Sequence edits to a minibinder against a Streptomyces glycerol operon regulatory protein

The target is the glycerol operon regulatory protein of an unclassified Streptomyces, possibly a single domain of it.

Target sequence: MAGNTREAGASVTSRALAILGAFDMAHQHLSLSDIARRTGLPLATAHRILAELVAWRALERGPDGRYRVGLRLWELGTLSVTRTRLRESALPYLQMLYEVTRTDVHLAVPDGSDVVYIEHLGSRRTGGPPGVVGMRVPLERSAAGLVLLAHGGGPDAPGPRPRLAEIRRRRCAVLADAVRPGMCSVAVPVTRGDGTAVAAVGLSVAAFPDAKGCLPVLLAAAGRIRQSFARTPAEESTGRAVFAVAGA

Starting binder sequence: MKISDEDVKAFESKKSIKEFIKAYIKNNPDFDESFDDIIGILDSGDDLKDALGWLLFFELIDEGLSPSEIKKDKRFKKVAKKLKKILKKEK

Computed backbone of the complex, before any changes:
Amino acid sequence: MAGNTREAGASVTSRALAILGAFDMAHQHLSLSDIARRTGLPLATAHRILAELVAWRALERGPDGRYRVGLRLWELGTLSVTRTRLRESALPYLQMLYEVTRTDVHLAVPDGSDVVYIEHLGSRRTGGPPGVVGMRVPLERSAAGLVLLAHGGGPDAPGPRPRLAEIRRRRCAVLADAVRPGMCSVAVPVTRGDGTAVAAVGLSVAAFPDAKGCLPVLLAAAGRIRQSFARTPAEESTGRAVFAVAGA
Amino acid sequence: MKISDEDVKAFESKKSIKEFIKAYIKNNPDFDESFDDIIGILDSGDDLKDALGWLLFFELIDEGLSPSEIKKDKRFKKVAKKLKKILKKEK
Repeated sequence: MAGNTREAGASVTSRALAILGAFDMAHQHLSLSDIARRTGLPLATAHRILAELVAWRALERGPDGRYRVGLRLWELGTLSVTRTRLRESALPYLQMLYEVTRTDVHLAVPDGSDVVYIEHLGSRRTGGPPGVVGMRVPLERSAAGLVLLAHGGGPDAPGPRPRLAEIRRRRCAVLADAVRPGMCSVAVPVTRGDGTAVAAVGLSVAAFPDAKGCLPVLLAAAGRIRQSFARTPAEESTGRAVFAVAGA
Repeated sequence: MKISDEDVKAFESKKSIKEFIKAYIKNNPDFDESFDDIIGILDSGDDLKDALGWLLFFELIDEGLSPSEIKKDKRFKKVAKKLKKILKKEK
């Protein structure tokens, strides 16, 4: 441990980040007491830092006195150009998948050893949980994650992976659904020209046999998403082109 | 991409759904490599017909048609009818 972590929340910056990190899909509205408990910060310390986060509009305090993620953080999130353009390229096809299949549709991207869901279409009629966008699941614990691993979208484990080779051959993975308990998920990759997956598109289905029936529409949608995303300016078609354009 | 008279002629000369899809992709170079993968992954004529139907469906979405307009579109109906005819021959 470095000296700046001699105690939890050693720096004001570290403590502010810890407060922001207390929020997730399951904890979208938190009281001062909830935040102090989840961060391990003293109430007075948490209160002072919350006041600054609210003043900057990183957090907002609602009528019930609870805190929630504020508009300023949403604004900063939209500056994630690659993710925003991917979502926009995918959305018409995700909407059509949802209309046709009448089940939850997911768009997921890799981030380290996890997937992050960046789009979700579902309703209370489909039984989907709220707050799926922003949800994080280990790569090996989701169909989307397995597809991303198989197609170079995450860190590789050492040695041969016959499971991943089979997923590459089939261009799909099926696993218990990380989003909807008691359901299965089927996912296919959205790839670049070199075959590397930039995202995974998935559906929730009631049982494993139902997953096979969804494959034609899912593969067609993923192909269209790839085509639509590839038409975006050069920085979108190659993740590193953004840096090259900045250097020119 | 559009369904043209040339696409219909190419469709009429093909003996299988796989041959039709390959010819269609070749004549429409805007299709990417993932459509070739669809042919390699799906192993039944019904699944391939469905995949082609969805590819054409999404093409018309790109042209700005709604799902209800697509279901009534003469180009979509003509191709769908021909695919059913080819599938009956393969059985």

All structures and binding outcomes are predictions drawn from modeled interfaces, not measurements.

Variant 1 edits the binder with S34Y in helix 3 and D47E and E59D in helix 4. The starting design has no reliable pose, so the old residues have no assignable contacts. By the model, the variant is far more likely to bind, and it becomes the baseline. Tyr34 hydrogen-bonds to the backbone of target Leu219 and lies against Gly223 and Arg226. Glu47 rests on target Pro216, and Asp59 forms a salt bridge with target Arg224. The tyrosine plausibly fills space left by glycine's missing side chain, although the three edits share the credit.

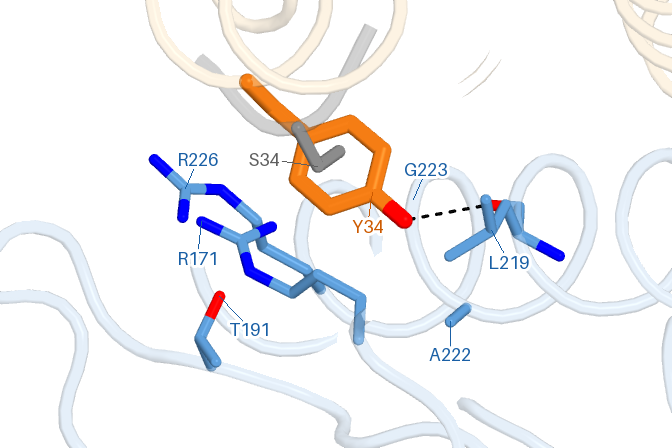
S34Y near target Leu219, Gly223 and Arg226, with the old side chain gray, the new one orange and target residues blue. Here and below, any dashes link polar atoms that lie close in one sampled model; the description keeps to bonds found in a majority of the models.

Variant 2 combines D37A and L42Q. Binder Asp37 forms a salt bridge with target Arg171, while Leu42, in a loop, meets target Leu215 and Leu219. The pair is predicted to diminish binding sharply, and the baseline stays. No reliable pose emerges, perhaps because alanine forfeits the charge pair and glutamine puts a polar amide against two leucines.

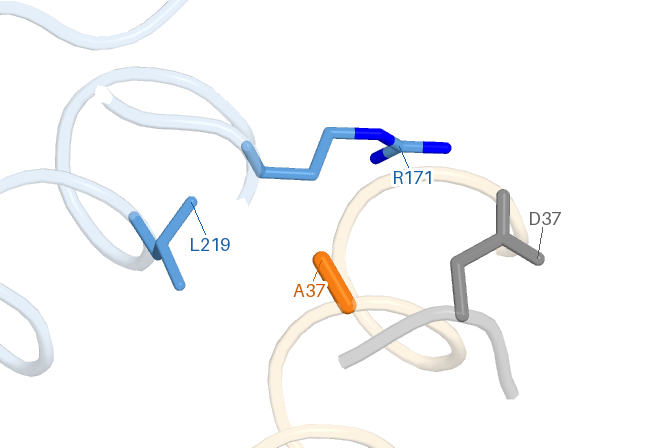
D37A with target Arg171 and Leu219.

Variant 3 carries F31L and D50E. Binder Phe31, in helix 3, covers target Gly223, Arg224 and Gln227, and Asp50, in helix 4, touches target Pro216. The model rates this variant much less likely to bind, and it is dropped. Its placement is uncertain; leucine may be a poor substitute for a flat ring lying along the target helix.

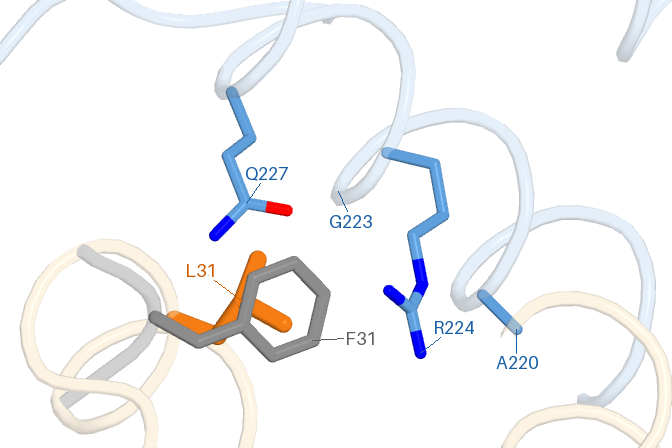
F31L with target Gly223, Arg224 and Gln227.

Variant 4 introduces Y24M and E33P. From binder helix 2, Tyr24 hydrogen-bonds to target Arg224, whereas Glu33 only grazes target Gly193 and Arg226. Predicted binding diminishes greatly, so neither edit is kept. The model cannot settle on a pose. Methionine lacks the tyrosine hydroxyl, and proline could distort binder helix 3.

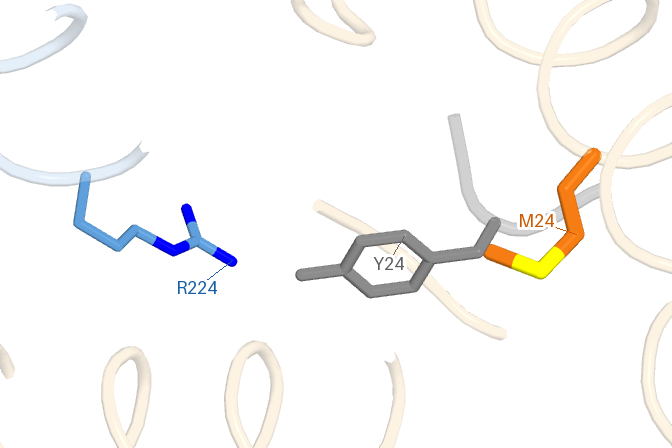
Y24M with target Arg224.

Variant 5 pairs E47Q with F58Y. Binder Glu47 contacts target Pro216, and Phe58, in helix 4, nests among target Tyr93, Met96, Ala220, Ala221 and Arg224. These edits are predicted to diminish binding strongly and are discarded. The complex becomes ill-defined. An added hydroxyl may not suit that largely nonpolar pocket, and glutamine removes a negative charge facing an arginine-rich surface.

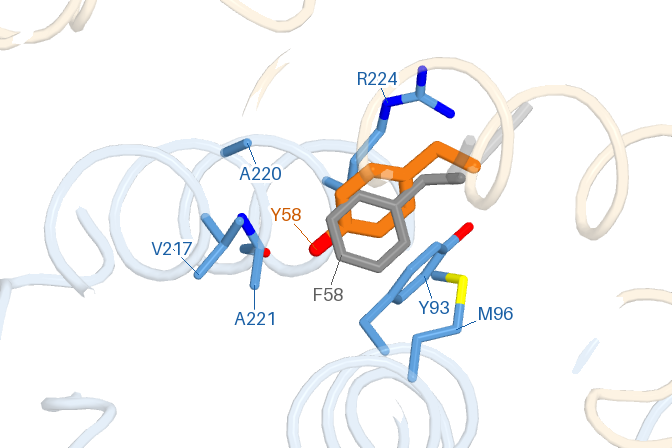
F58Y among target Tyr93, Met96, Ala220, Ala221 and Arg224.

Variant 6 makes N28S and Y34Q. Binder Asn28, in a loop, brushes target Arg224 and Gln227, while Tyr34 holds its contacts with target Leu219, Gly223 and Arg226. The variant is far less likely to bind, by the model, and the baseline is unchanged. There is no dependable pose. Since Asn28 contributes little contact, losing the aromatic ring seems the likelier cause.

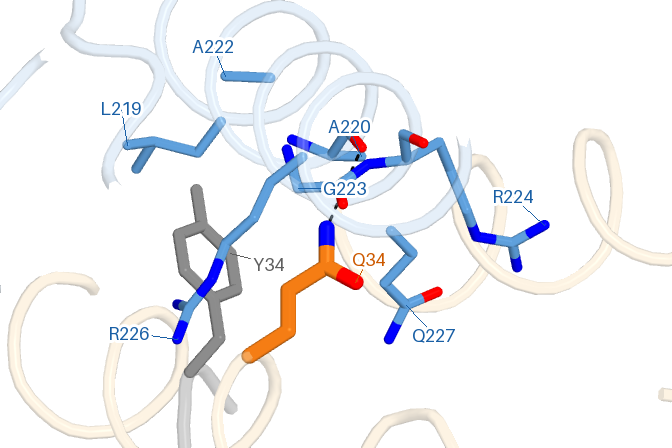
Y34Q with target Leu219, Gly223 and Arg226.

Variant 7 places L55Y, F58Y and D62H along binder helix 4. Leu55 lies against target Ala220 and Arg224, with a backbone hydrogen bond to the latter. Phe58 occupies the neighboring pocket, and Asp62 hydrogen-bonds to target Tyr93. The combination is predicted to diminish binding severely and is set aside. No clear pose remains. Two tyrosines may crowd this region, while histidine removes an acid near target Arg224.

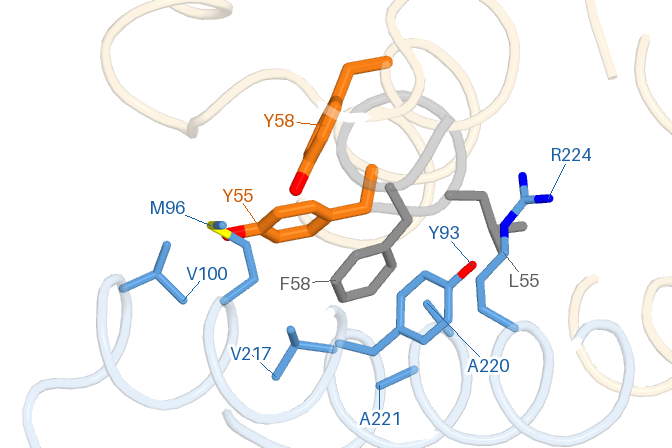
L55Y and F58Y with target Tyr93, Met96, Ala220 and Arg224.

Variant 8 comprises F31Q, E33W and W54Y. Binder Phe31 spans target Gly223, Arg224 and Gln227, Glu33 is peripheral, and Trp54, in helix 4, contacts target Val100 and Val217. Binding is much less likely, by the model, and the edits are not retained. The binder has no settled position, plausibly because glutamine and tyrosine offer less nonpolar surface than the rings they replace.

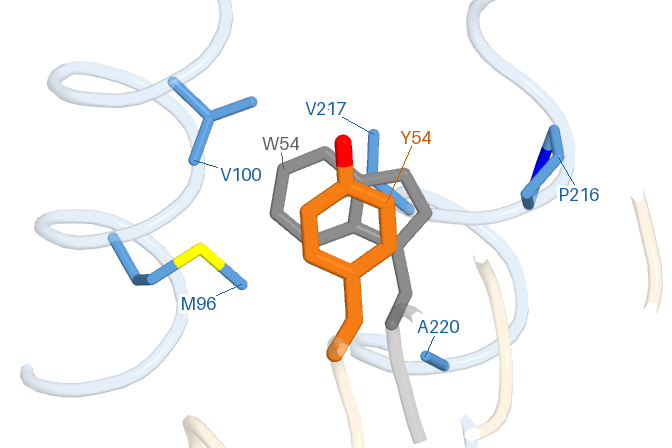
W54Y with target Val100 and Val217.

Variant 9 brings together Y34W, W54D and F57I. Binder Tyr34 hydrogen-bonds to the backbone of target Leu219, Trp54 meets target Val100 and Val217, and Phe57 touches target Met96 and Val100. The model predicts greatly diminished binding, so the baseline stands. It finds no convincing pose. A charged aspartate against valines is probably costly, though losing the Tyr34 hydroxyl or the Phe57 ring could also matter.

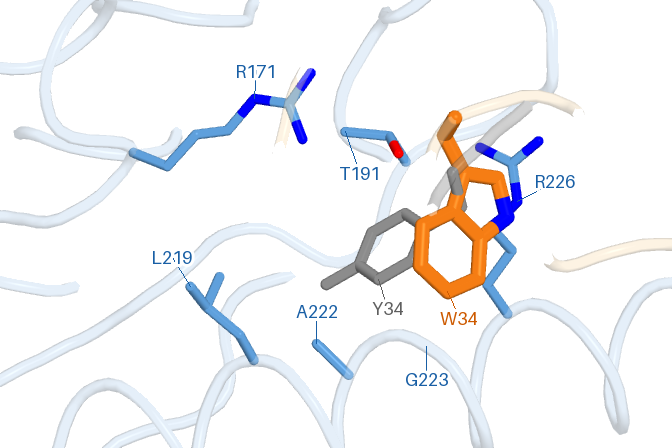
Y34W with target Leu219, Gly223 and Arg226.

Variant 10 contains I41A and A51F. Binder Ile41, in helix 3, rests against target Arg171, and Ala51, in helix 4, scarcely reaches target Pro216 and Ala220. The pair is predicted to boost binding and forms the new baseline. Phe51 covers target Pro216, Leu219 and Ala220, and Ala41 touches target Arg170 as well as Arg171. Binder Asp62 also gains a salt bridge to target Arg224. The ring probably fills a nonpolar gap, and alanine may allow a closer approach, but the two effects cannot be separated.

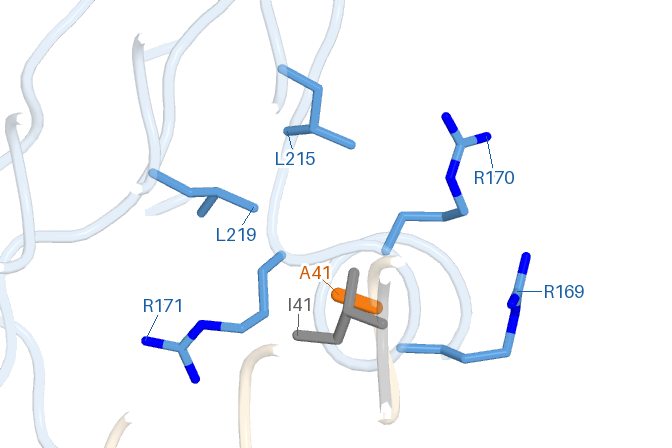
I41A with target Arg169, Arg170 and Arg171.

Variant 11 alters binder helix 3 with D30L and F31Y. Asp30 makes a backbone hydrogen bond with target Arg226 and a salt bridge with Arg231, while Phe31 covers target Gly223, Arg224 and Gln227. By the model, this variant is far less likely to bind, and it is not adopted. The binder shifts, placing Leu30 on target Gly223 and Tyr31 on target Ala220. Binder Phe58 and Ile61 gain contacts, but Tyr34 loses its hydrogen bonds to the target backbone and its contact with Arg226. The missing charge or the added hydroxyl may dislodge helix 3.

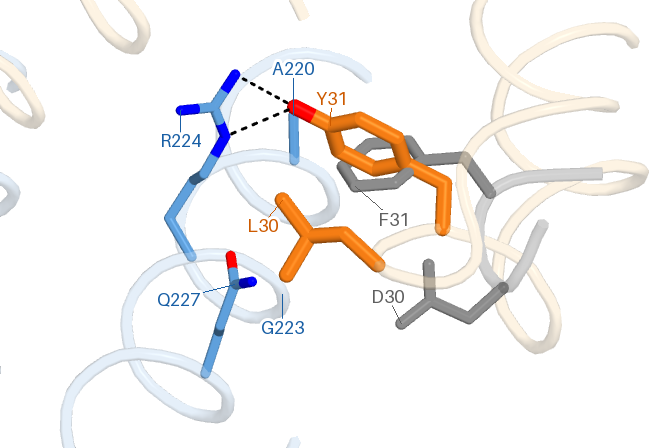
D30L and F31Y with target Ala220, Gly223, Arg224 and Gln227.

Variant 12 couples F31L with L42F. Binder Phe31 lies over target Gly223, Arg224 and Gln227, and Leu42 adjoins target Leu215 and Leu219. A steep fall in binding is predicted, and the baseline remains. The pose is unresolved. As in variant 3, leucine may cover too little at position 31, while phenylalanine may fit the loop site poorly.

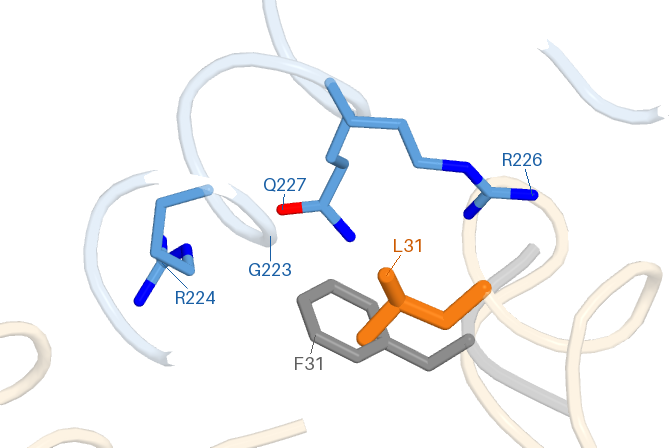
F31L with target Gly223, Arg224 and Gln227.

Variant 13 carries F51R, F58I and E90T. Binder Phe51 sits on target Pro216, Leu219 and Ala220, Phe58 fills the pocket beside target Met96, and Glu90, in helix 6, has no consistent target contact. The edits are predicted to diminish binding heavily and are left behind. No stable placement appears. Arginine probably clashes with the nonpolar patch and nearby positive charges, and isoleucine may underfill the pocket.

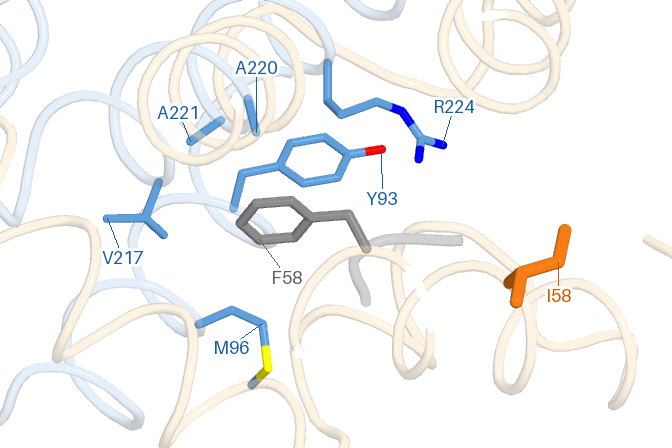
F58I among target Tyr93, Met96, Ala220, Ala221 and Arg224.

Variant 14 combines D50N and F51W. Binder Asp50 and Phe51 both touch target Pro216, with the ring also reaching Leu219 and Ala220. The model finds binding much less likely, so the baseline holds. In a shifted pose, Asn50 makes no lasting contact and Trp51 misses target Leu219. Binder Ile61 gains contacts and Lys71 pairs with target Glu99, but binder Phe31 leaves target Gly223 and Gln227, and Tyr34 loses its hydrogen bond to target Leu219. The larger ring may push helix 3 away, though the lost charge could contribute.

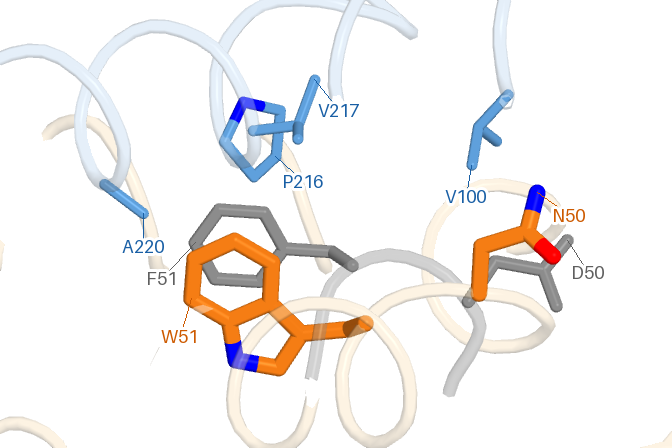
D50N and F51W with target Pro216, Val217 and Ala220.

Variant 15 introduces D43E and I61L. Binder Asp43, in a loop, forms a salt bridge with target Arg169, and Ile61, in helix 4, contacts target Met96. This variant is more likely to bind, by the model, and becomes the baseline. Glu43 and Leu61 keep the same partners, while binder Tyr34 now also lies against target Leu219. The contacts do not clearly explain the gain.

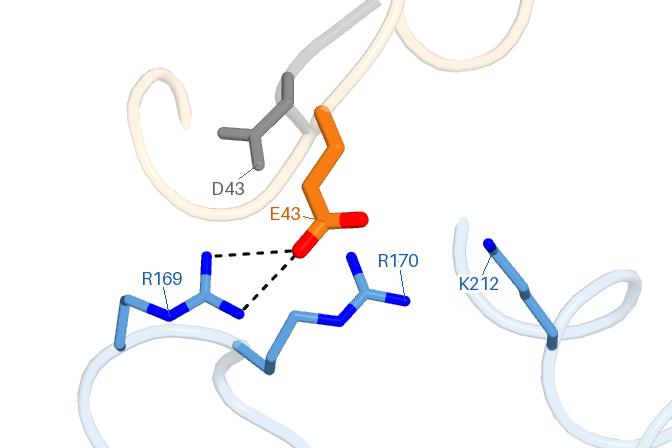
D43E with target Arg169, Arg170 and Lys212.

Variant 15 is the best design overall, retaining S34Y, I41A, D43E, D47E, A51F, E59D and I61L. It has a confidently modeled interface and is predicted to be far more likely to bind than the starting design.

Final binder sequence: MKISDEDVKAFESKKSIKEFIKAYIKNNPDFDEYFDDIIGALESGDELKDFLGWLLFFDLLDEGLSPSEIKKDKRFKKVAKKLKKILKKEK

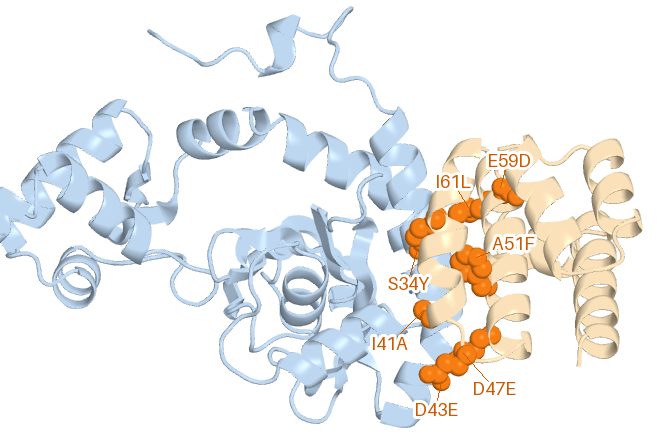
The final complex, with the target pale blue, the binder pale orange and side chains that differ from the start as orange spheres.

For this target, the predictions favor a nonpolar core bordered by acids, with the caveat that no edit is tested alone. Binder Phe31 and Tyr34 lay flat rings over target Gly223, and Tyr34 hydrogen-bonds to the target backbone. Binder Phe51, Trp54, Phe57 and Phe58 cover the surface formed by target Tyr93, Met96, Val100, Pro216, Val217, Leu219 and Ala220, supported by binder leucines 42, 55 and 61 and a small Ala41.

Around this core, binder Glu33, Glu43 and Glu47 pair with target Arg226, Arg169 and Arg170, respectively. Binder Asp59 and Asp62 both pair with target Arg224, which also hydrogen-bonds to binder Tyr24. The predictions argue against removing interface acids, putting charged or polar groups into the core, introducing proline into helix 3, or exchanging the established aromatic residues, even for similar rings.